# Editing a minibinder against a chalcone isomerase domain protein

The starting design is a helical, 67-residue minibinder that rests its second and third helices against a chalcone isomerase domain-containing protein from Bacteriovoracales.

Starting design: PSPEESRRQRARINRVLDEALAGVETEEEFKDASGDAYNEVSDFPREELFFALRQIGERLEELKRRQ

Target: MIKLMRMTVALFFLLTCANALSGQLRLVGKGTLSYFIWNVYEVSYFKNSSDNVELLKIRYLRDVDRTISQEGWRESLKKYDNIEKQIKLFVDSSVDVKEGDVISIYKLNGNKVVIKKNDKVILESTDDKKLYFLAHAPWLGEYPVDSGLKRDLLK

Structure prediction before any mutation:
Amino acid sequence: MIKLMRMTVALFFLLTCANALSGQLRLVGKGTLSYFIWNVYEVSYFKNSSDNVELLKIRYLRDVDRTISQEGWRESLKKYDNIEKQIKLFVDSSVDVKEGDVISIYKLNGNKVVIKKNDKVILESTDDKKLYFLAHAPWLGEYPVDSGLKRDLLK
Amino acid sequence: PSPEESRRQRARINRVLDEALAGVETEEEFKDASGDAYNEVSDFPREELFFALRQIGERLEELKRRQ
């Protein structure tokens, strides 16, 4: 009885703790990126309670060709040194997007980066600290694409 | 790019804009059509993309004057 009851309680706590680590993203802030006369996309920034899971959710308001997204990665990251490998990974992962498509950029515990277009993974990386640092840098880093958007995302 | 290549690319940009903006009557239509046109020439060199933006801006002002 006591041995079985202790084992049952321990299993319950393990399951509860595992579920708490990954399940609760809170909206931190959101804004819209404009370029020239166009509203290009909306960005929403989410974190979990322990700040070890972060998400930028980018909903496109217009079609954007792959080459524009590739240039966006190159331009937004050009001031960082010794990141040629990481730039190539972001650039190669870029895809055409249509109005209504969502690009989701996850930074997960353990220096993991996952990028999705809608539900499809287009980039997955583990244990690359530079890639992890850079994955949100265009929006939230030292040289953001738009300082007003960064402020809106970090409310 | 060479001066000759730049002239060809700019002529192409103007043809793409002419085609995309044909029949556009409102600013909302203009924004949609010009965005599609800009995407179509998105692989052009940076200098030519700036030319495209200037052309789009000038044509938007022309549309506004007609309204």

All structures and effects on binding here come from a computational model's assessment of the interface, not from measurement.

Binder Phe30, Tyr38, Leu53, Ile56 and Leu60 cover a hydrophobic stretch formed by target Tyr35, Phe36, Ile37 and Trp38. Binder Asn39 and Ser42 hydrogen-bond to the target loop carrying Asp63 and Asp65, while binder Arg46 pairs with Glu71 and Glu75 on a target helix.

Each step edits the best design so far, and only improvements are carried forward. Edited positions always belong to the binder.

## p.Ile56Tyr

What does a tyrosine do here in helix 3? It greatly reduces predicted binding. Ile56 lies against target Phe36 and Trp38, whereas tyrosine only grazes target Ile37, and the binder shifts, losing the hydrogen bond from its Ser34 side chain to target Trp38. The ring is probably too bulky.

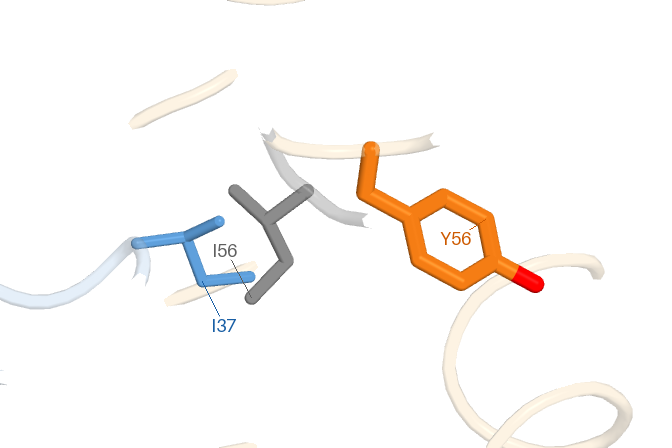
p.Ile56Tyr near target Ile37, with the old binder overlaid on the new pose, the old side chain gray, the new orange and the target blue. Throughout, dashed lines are the polar contacts of just the one model drawn; some don't hold up in repeat predictions, and the text doesn't count them.

## p.Phe30Val/p.Asp32His/p.Asp43Glu/p.Leu53Ile

How do these scattered edits fare? They are predicted to be very damaging, leaving no reliable placement for the binder. Phe30 and Leu53 normally cover the target's hydrophobic stretch, so shrinking or reshaping them may spoil the fit, though no edit is isolated.

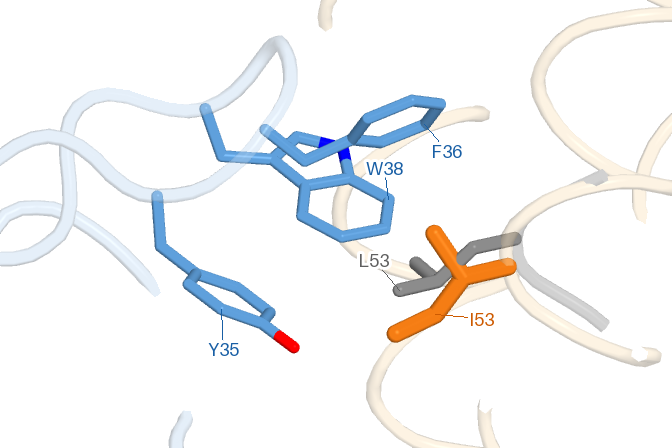
p.Leu53Ile overlaid on the earlier pose, beside target Tyr35, Phe36 and Trp38.

## p.Lys31Tyr/p.Tyr38Phe/p.Asn39Arg/p.Gly57Ala

What about a set centred on helix 2? Predicted binding is reduced. Tyr31 adds packing against target Ile37, and Arg39 forms a salt bridge with target Asp65. However, Asn39's hydrogen bonds to the target backbone disappear, Phe38 lacks tyrosine's contact with target Ile68, and binder Ser42 disengages. These losses seem to outweigh the gains.

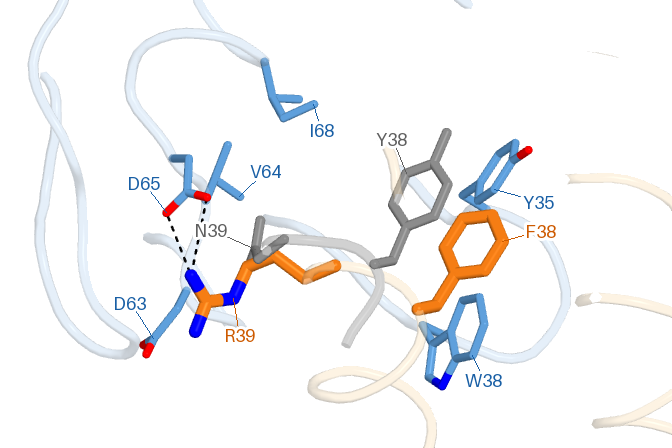
p.Asn39Arg/p.Tyr38Phe with target Tyr35, Trp38, Asp63, Asp65 and Ile68.

## p.Asn39Asp/p.Arg46Leu

Do aspartate and leucine suit these positions? The pair is predicted to be severely damaging, and no dependable pose emerges. Asp39 would put negative charge beside target Asp63 and Asp65, while Leu46 cannot replace arginine's salt bridges to target Glu71 and Glu75. Either could be responsible.

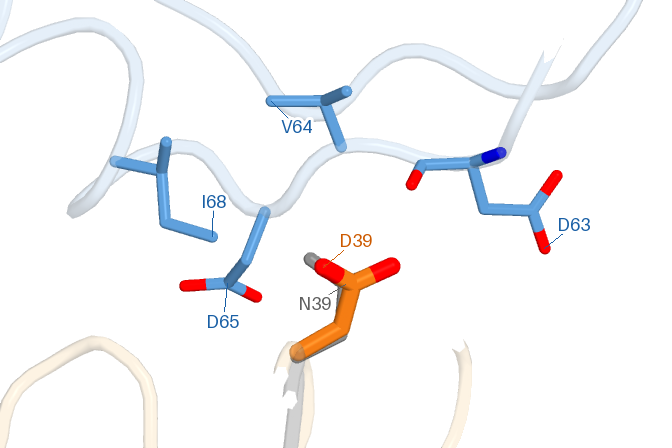
p.Asn39Asp placed on the earlier pose, near target Asp63, Val64 and Asp65.

## p.Asp32Tyr

What follows when an acid in helix 2 becomes aromatic? Predicted binding is reduced. Aspartate and tyrosine each only brush target Arg62, so the contacts do not explain the difference.

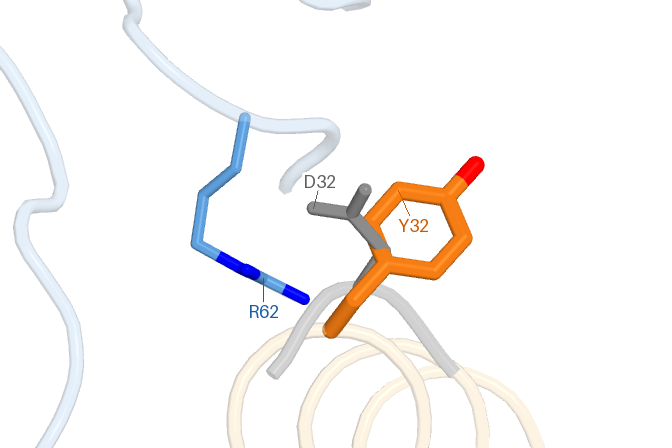
p.Asp32Tyr beside target Arg62.

## p.Lys31Glu/p.Ser42Phe

How does a charge reversal combine with a larger loop residue? The combination is predicted to be damaging. Glu31 adds a backbone hydrogen bond to target Arg62, but Phe42, although still against target Ile68, loses serine's hydrogen bond to target Asp65. Binder Arg46 also parts from target Glu75. These polar losses may account for the result.

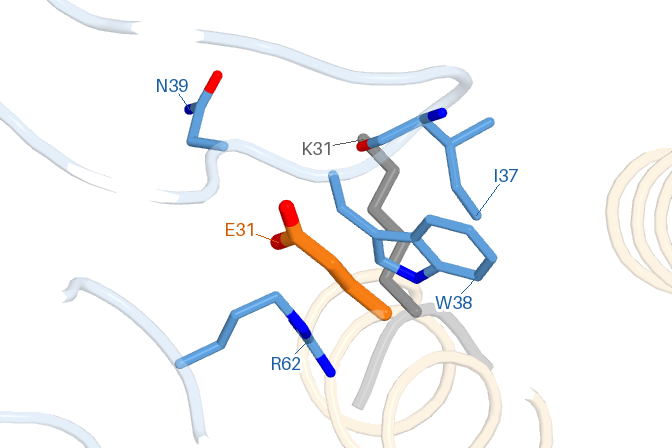
p.Lys31Glu with target Ile37, Trp38 and Arg62.

## p.Ser42Asp

And aspartate at that loop position? Predicted binding is sharply reduced, and the binder's placement becomes uncertain. Serine hydrogen-bonds to target Asp65, which would probably repel another carboxylate.

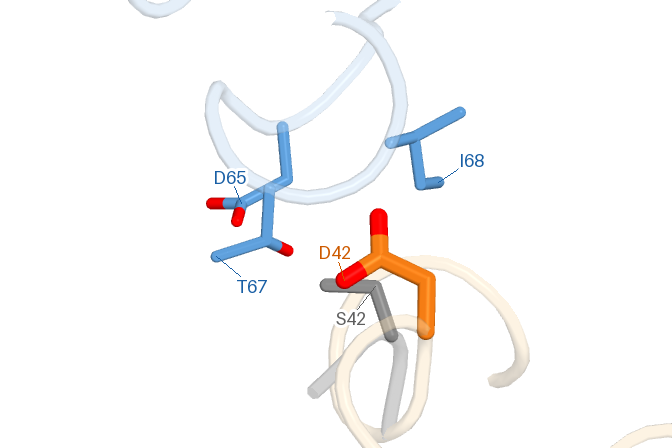
p.Ser42Asp overlaid on the earlier pose, near target Asp65, Thr67 and Ile68.

## p.Gly35Phe/p.Arg46Lys

What comes of adding a ring to helix 2 and swapping basic residues in helix 3? Predicted binding is improved, and both edits are kept. Gly35 scarcely reaches target Trp38, whereas phenylalanine nestles against target Trp38, Arg62 and Val64. Lys46 preserves the salt bridges, and binder Tyr38 gains a hydrogen bond to target Tyr35. Filling empty space plausibly helps, although the ring is not tested alone.

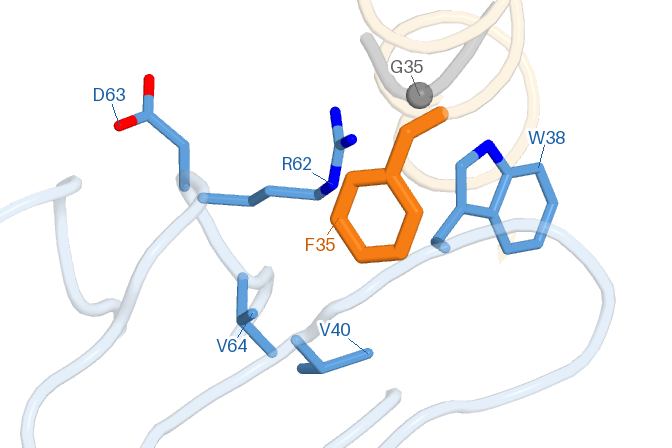
p.Gly35Phe among target Trp38, Val40, Arg62 and Val64.

## p.Leu49Lys

Does a positive charge suit this spot in helix 3? It is predicted to be advantageous and joins the best design so far. Leucine has no lasting target contact, but lysine reaches target Glu71 to form a salt bridge, apparently complementing that acidic helix.

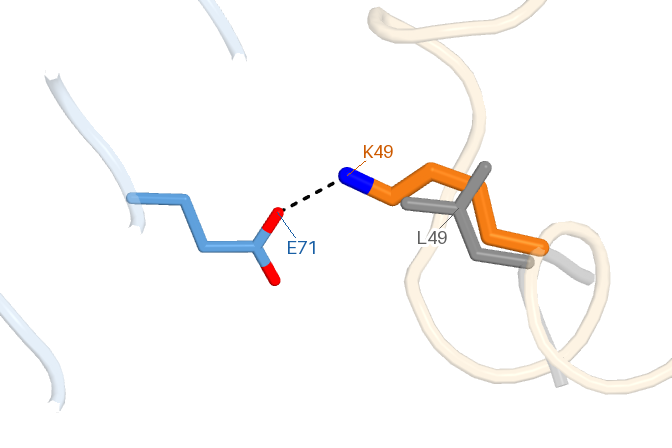
p.Leu49Lys beside target Glu71.

## p.Phe35Gln/p.Ile56Ala

How do glutamine and alanine compare with the residues they replace? Predicted binding is greatly reduced, with no trustworthy pose. Phe35 and Ile56 both lie against target Trp38, so making one polar and the other small probably strips away its hydrophobic cover.

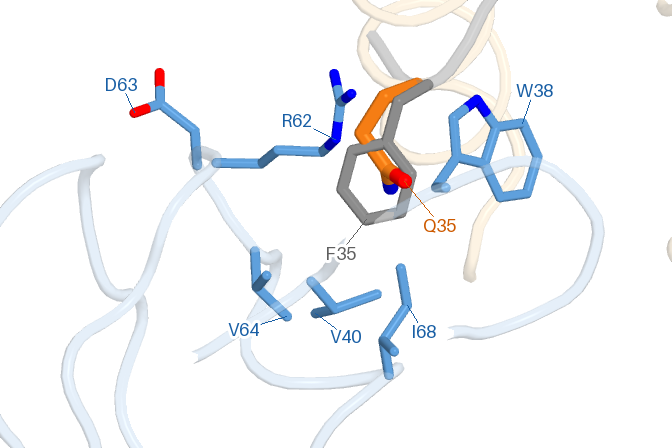
p.Phe35Gln set on the earlier pose, near target Trp38, Arg62 and Val64.

## p.Asp32Glu

Does one extra methylene matter? It is predicted to be damaging. In the best design so far, Asp32 forms a salt bridge with target Arg62. Glutamate keeps it but also approaches target Glu99, suggesting added repulsion.

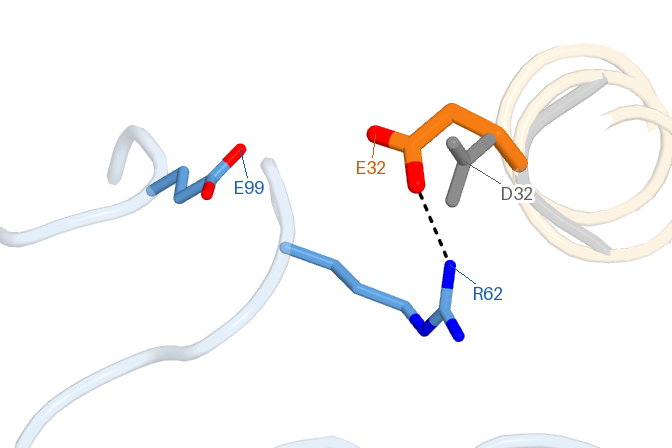
p.Asp32Glu with target Arg62 and Glu99.

## p.Phe30Tyr/p.Lys31Ile/p.Asp43Ala/p.Ile56Leu

What do these edits do together? They reduce predicted binding. Tyr30 still meets target Ile37, Leu56 still meets target Phe36 and Trp38, and the other edited positions keep their partners too. The contacts offer no clear explanation.

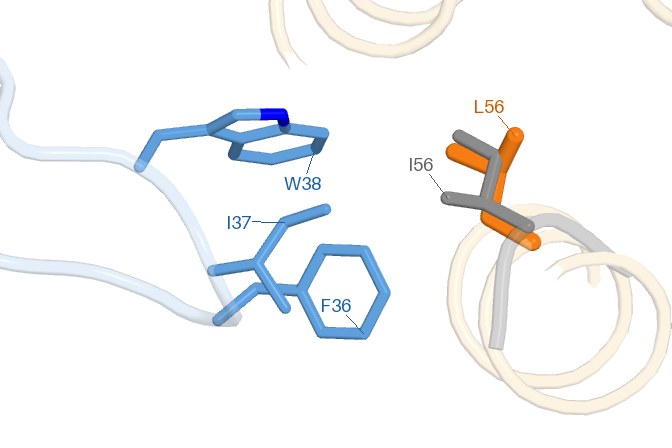
p.Ile56Leu with target Phe36, Ile37 and Trp38.

## p.Pro1Met/p.Ala33Gly/p.Phe35Gly/p.Asp43Gly

How does the design take three glycines and a new first residue? They are predicted to be tolerated, leaving binding about unchanged, and are not kept. Positions 1, 33 and 43 have little or no target contact. Gly35 gives up the ring's packing and binder Lys46 loses target Glu75, while binder Asn39 gains packing against target Asp65. Phe35 thus appears dispensable in this setting.

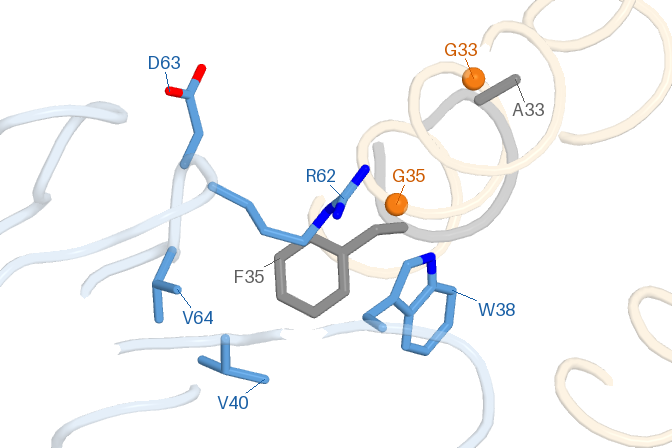
p.Phe35Gly/p.Ala33Gly with target Trp38, Arg62 and Val64.

## p.Arg8Glu/p.Lys31Glu/p.Phe35Trp/p.Lys49Arg

What of a larger ring amid exchanged charged residues? Predicted binding is reduced. Trp35 extends to target Val40 and Ile68, and Glu31 pairs with target Arg62, while Glu8 makes no lasting contact. Arg49, however, loses lysine's salt bridge to target Glu71. That loss may contribute, and added contacts evidently guarantee nothing.

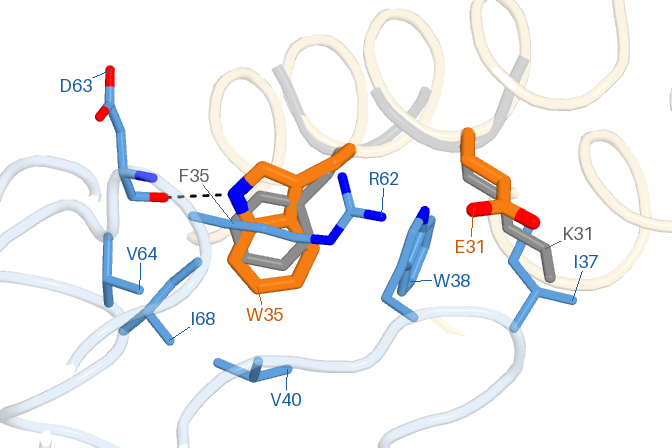
p.Phe35Trp/p.Lys31Glu with target Trp38, Val40, Arg62 and Ile68.

## p.Phe30Arg/p.Lys31His

How do arginine and histidine fare side by side in helix 2? They are predicted to be highly damaging, and the binder finds no convincing position. Phe30 had rested on target Ile37, which may suit a charged side chain poorly, but His31 could also contribute.

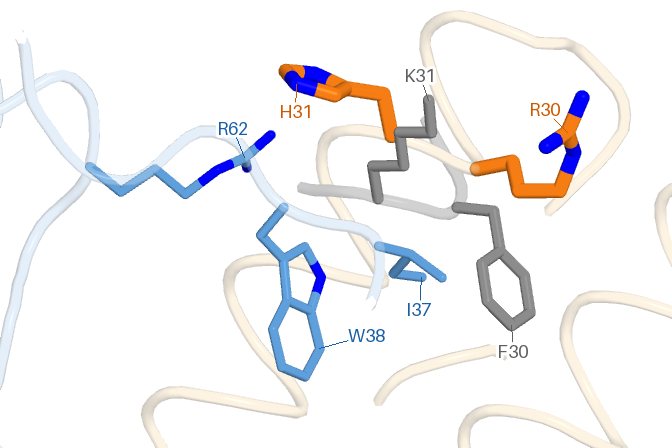
p.Phe30Arg/p.Lys31His overlaid on the earlier pose, near target Ile37, Trp38 and Arg62.

## p.Phe35Arg/p.Asp43Leu

What if helix 2 gains a charge and the loop loses one? Predicted binding is strongly reduced, leaving the pose unresolved. Asp43 only skims target Thr67, so suspicion falls on Arg35, which would bring positive charge into a largely hydrophobic site beside target Arg62.

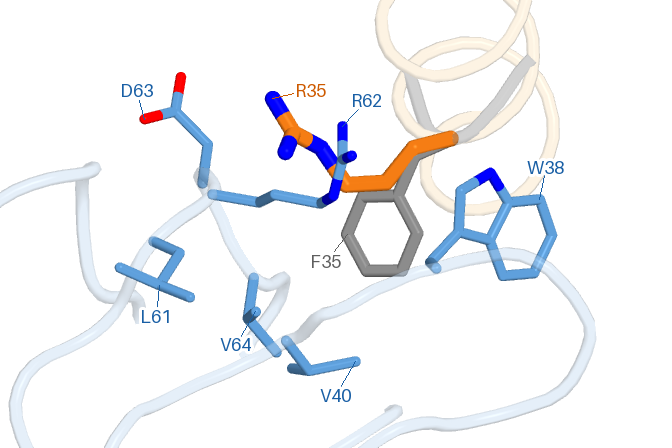
p.Phe35Arg placed on the earlier pose, near target Trp38, Arg62 and Val64.

## p.Lys31Leu/p.Asp32Lys/p.Asp43Gly/p.Leu63Phe

Where does this mix of hydrophobic and charge edits lead? Predicted binding is improved, and the set is kept. Leu31 retains the backbone hydrogen bond to target Trp38 and adds packing against target Ile37 and Trp38, as binder Phe30 leaves target Ile37. Lys32 gives up the salt bridge with target Arg62, Gly43 stays marginal, and Phe63 has no stable target contact. Leucine's packing is a plausible cause, though it is not isolated.

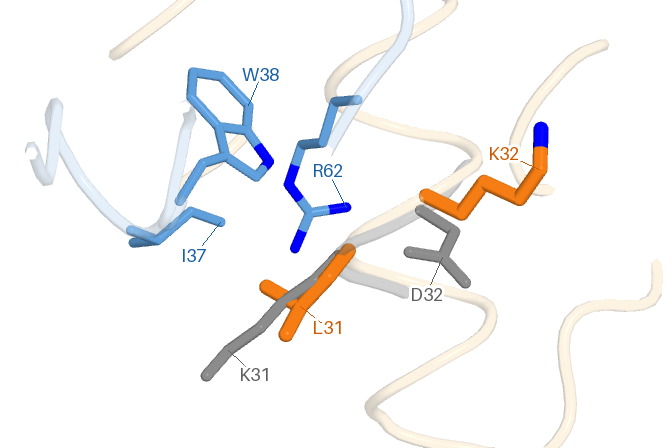
p.Lys31Leu/p.Asp32Lys with target Ile37, Trp38 and Arg62.

## The resulting design and what the target wants

The best design overall carries p.Lys31Leu/p.Asp32Lys/p.Gly35Phe/p.Asp43Gly/p.Arg46Lys/p.Leu49Lys/p.Leu63Phe. Its predicted binding is greatly improved over the start, and its interface is modelled with confidence.

Final design: PSPEESRRQRARINRVLDEALAGVETEEEFLKASFDAYNEVSGFPKEEKFFALRQIGERLEEFKRRQ

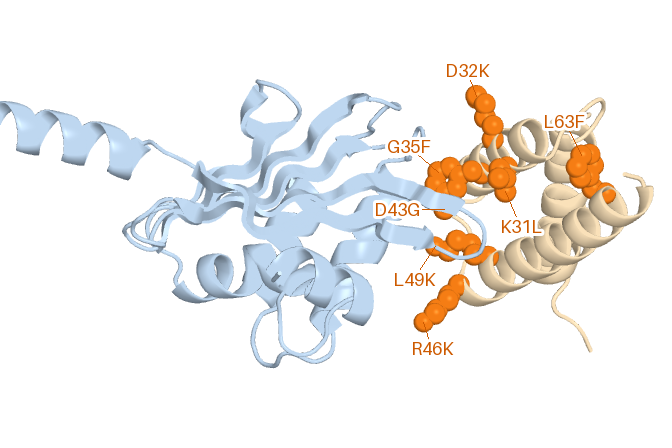
The final complex, with the target pale blue, the binder pale orange and side chains that differ from the start as orange spheres.

The predictions favor hydrophobic cover from target Tyr35 to Trp38, supplied by binder Leu31, Phe35, Tyr38, Leu53, Ile56 and Leu60. Shape appears to matter: isoleucine is much preferred to tyrosine at binder position 56. Binder position 35 accepts phenylalanine or glycine, whereas sets containing glutamine, arginine or tryptophan there fare worse.

At the target's acidic loop, the predictions favor small, neutral hydrogen-bonding residues, as in binder Asn39 and Ser42. Opposite target Glu75 and Glu71, they favor positive charge, supplied by binder Lys46 and Lys49. They argue against acids facing target Asp65, glutamate or tyrosine at binder position 32, and trading the binder's hydrophobic contact residues for charged ones.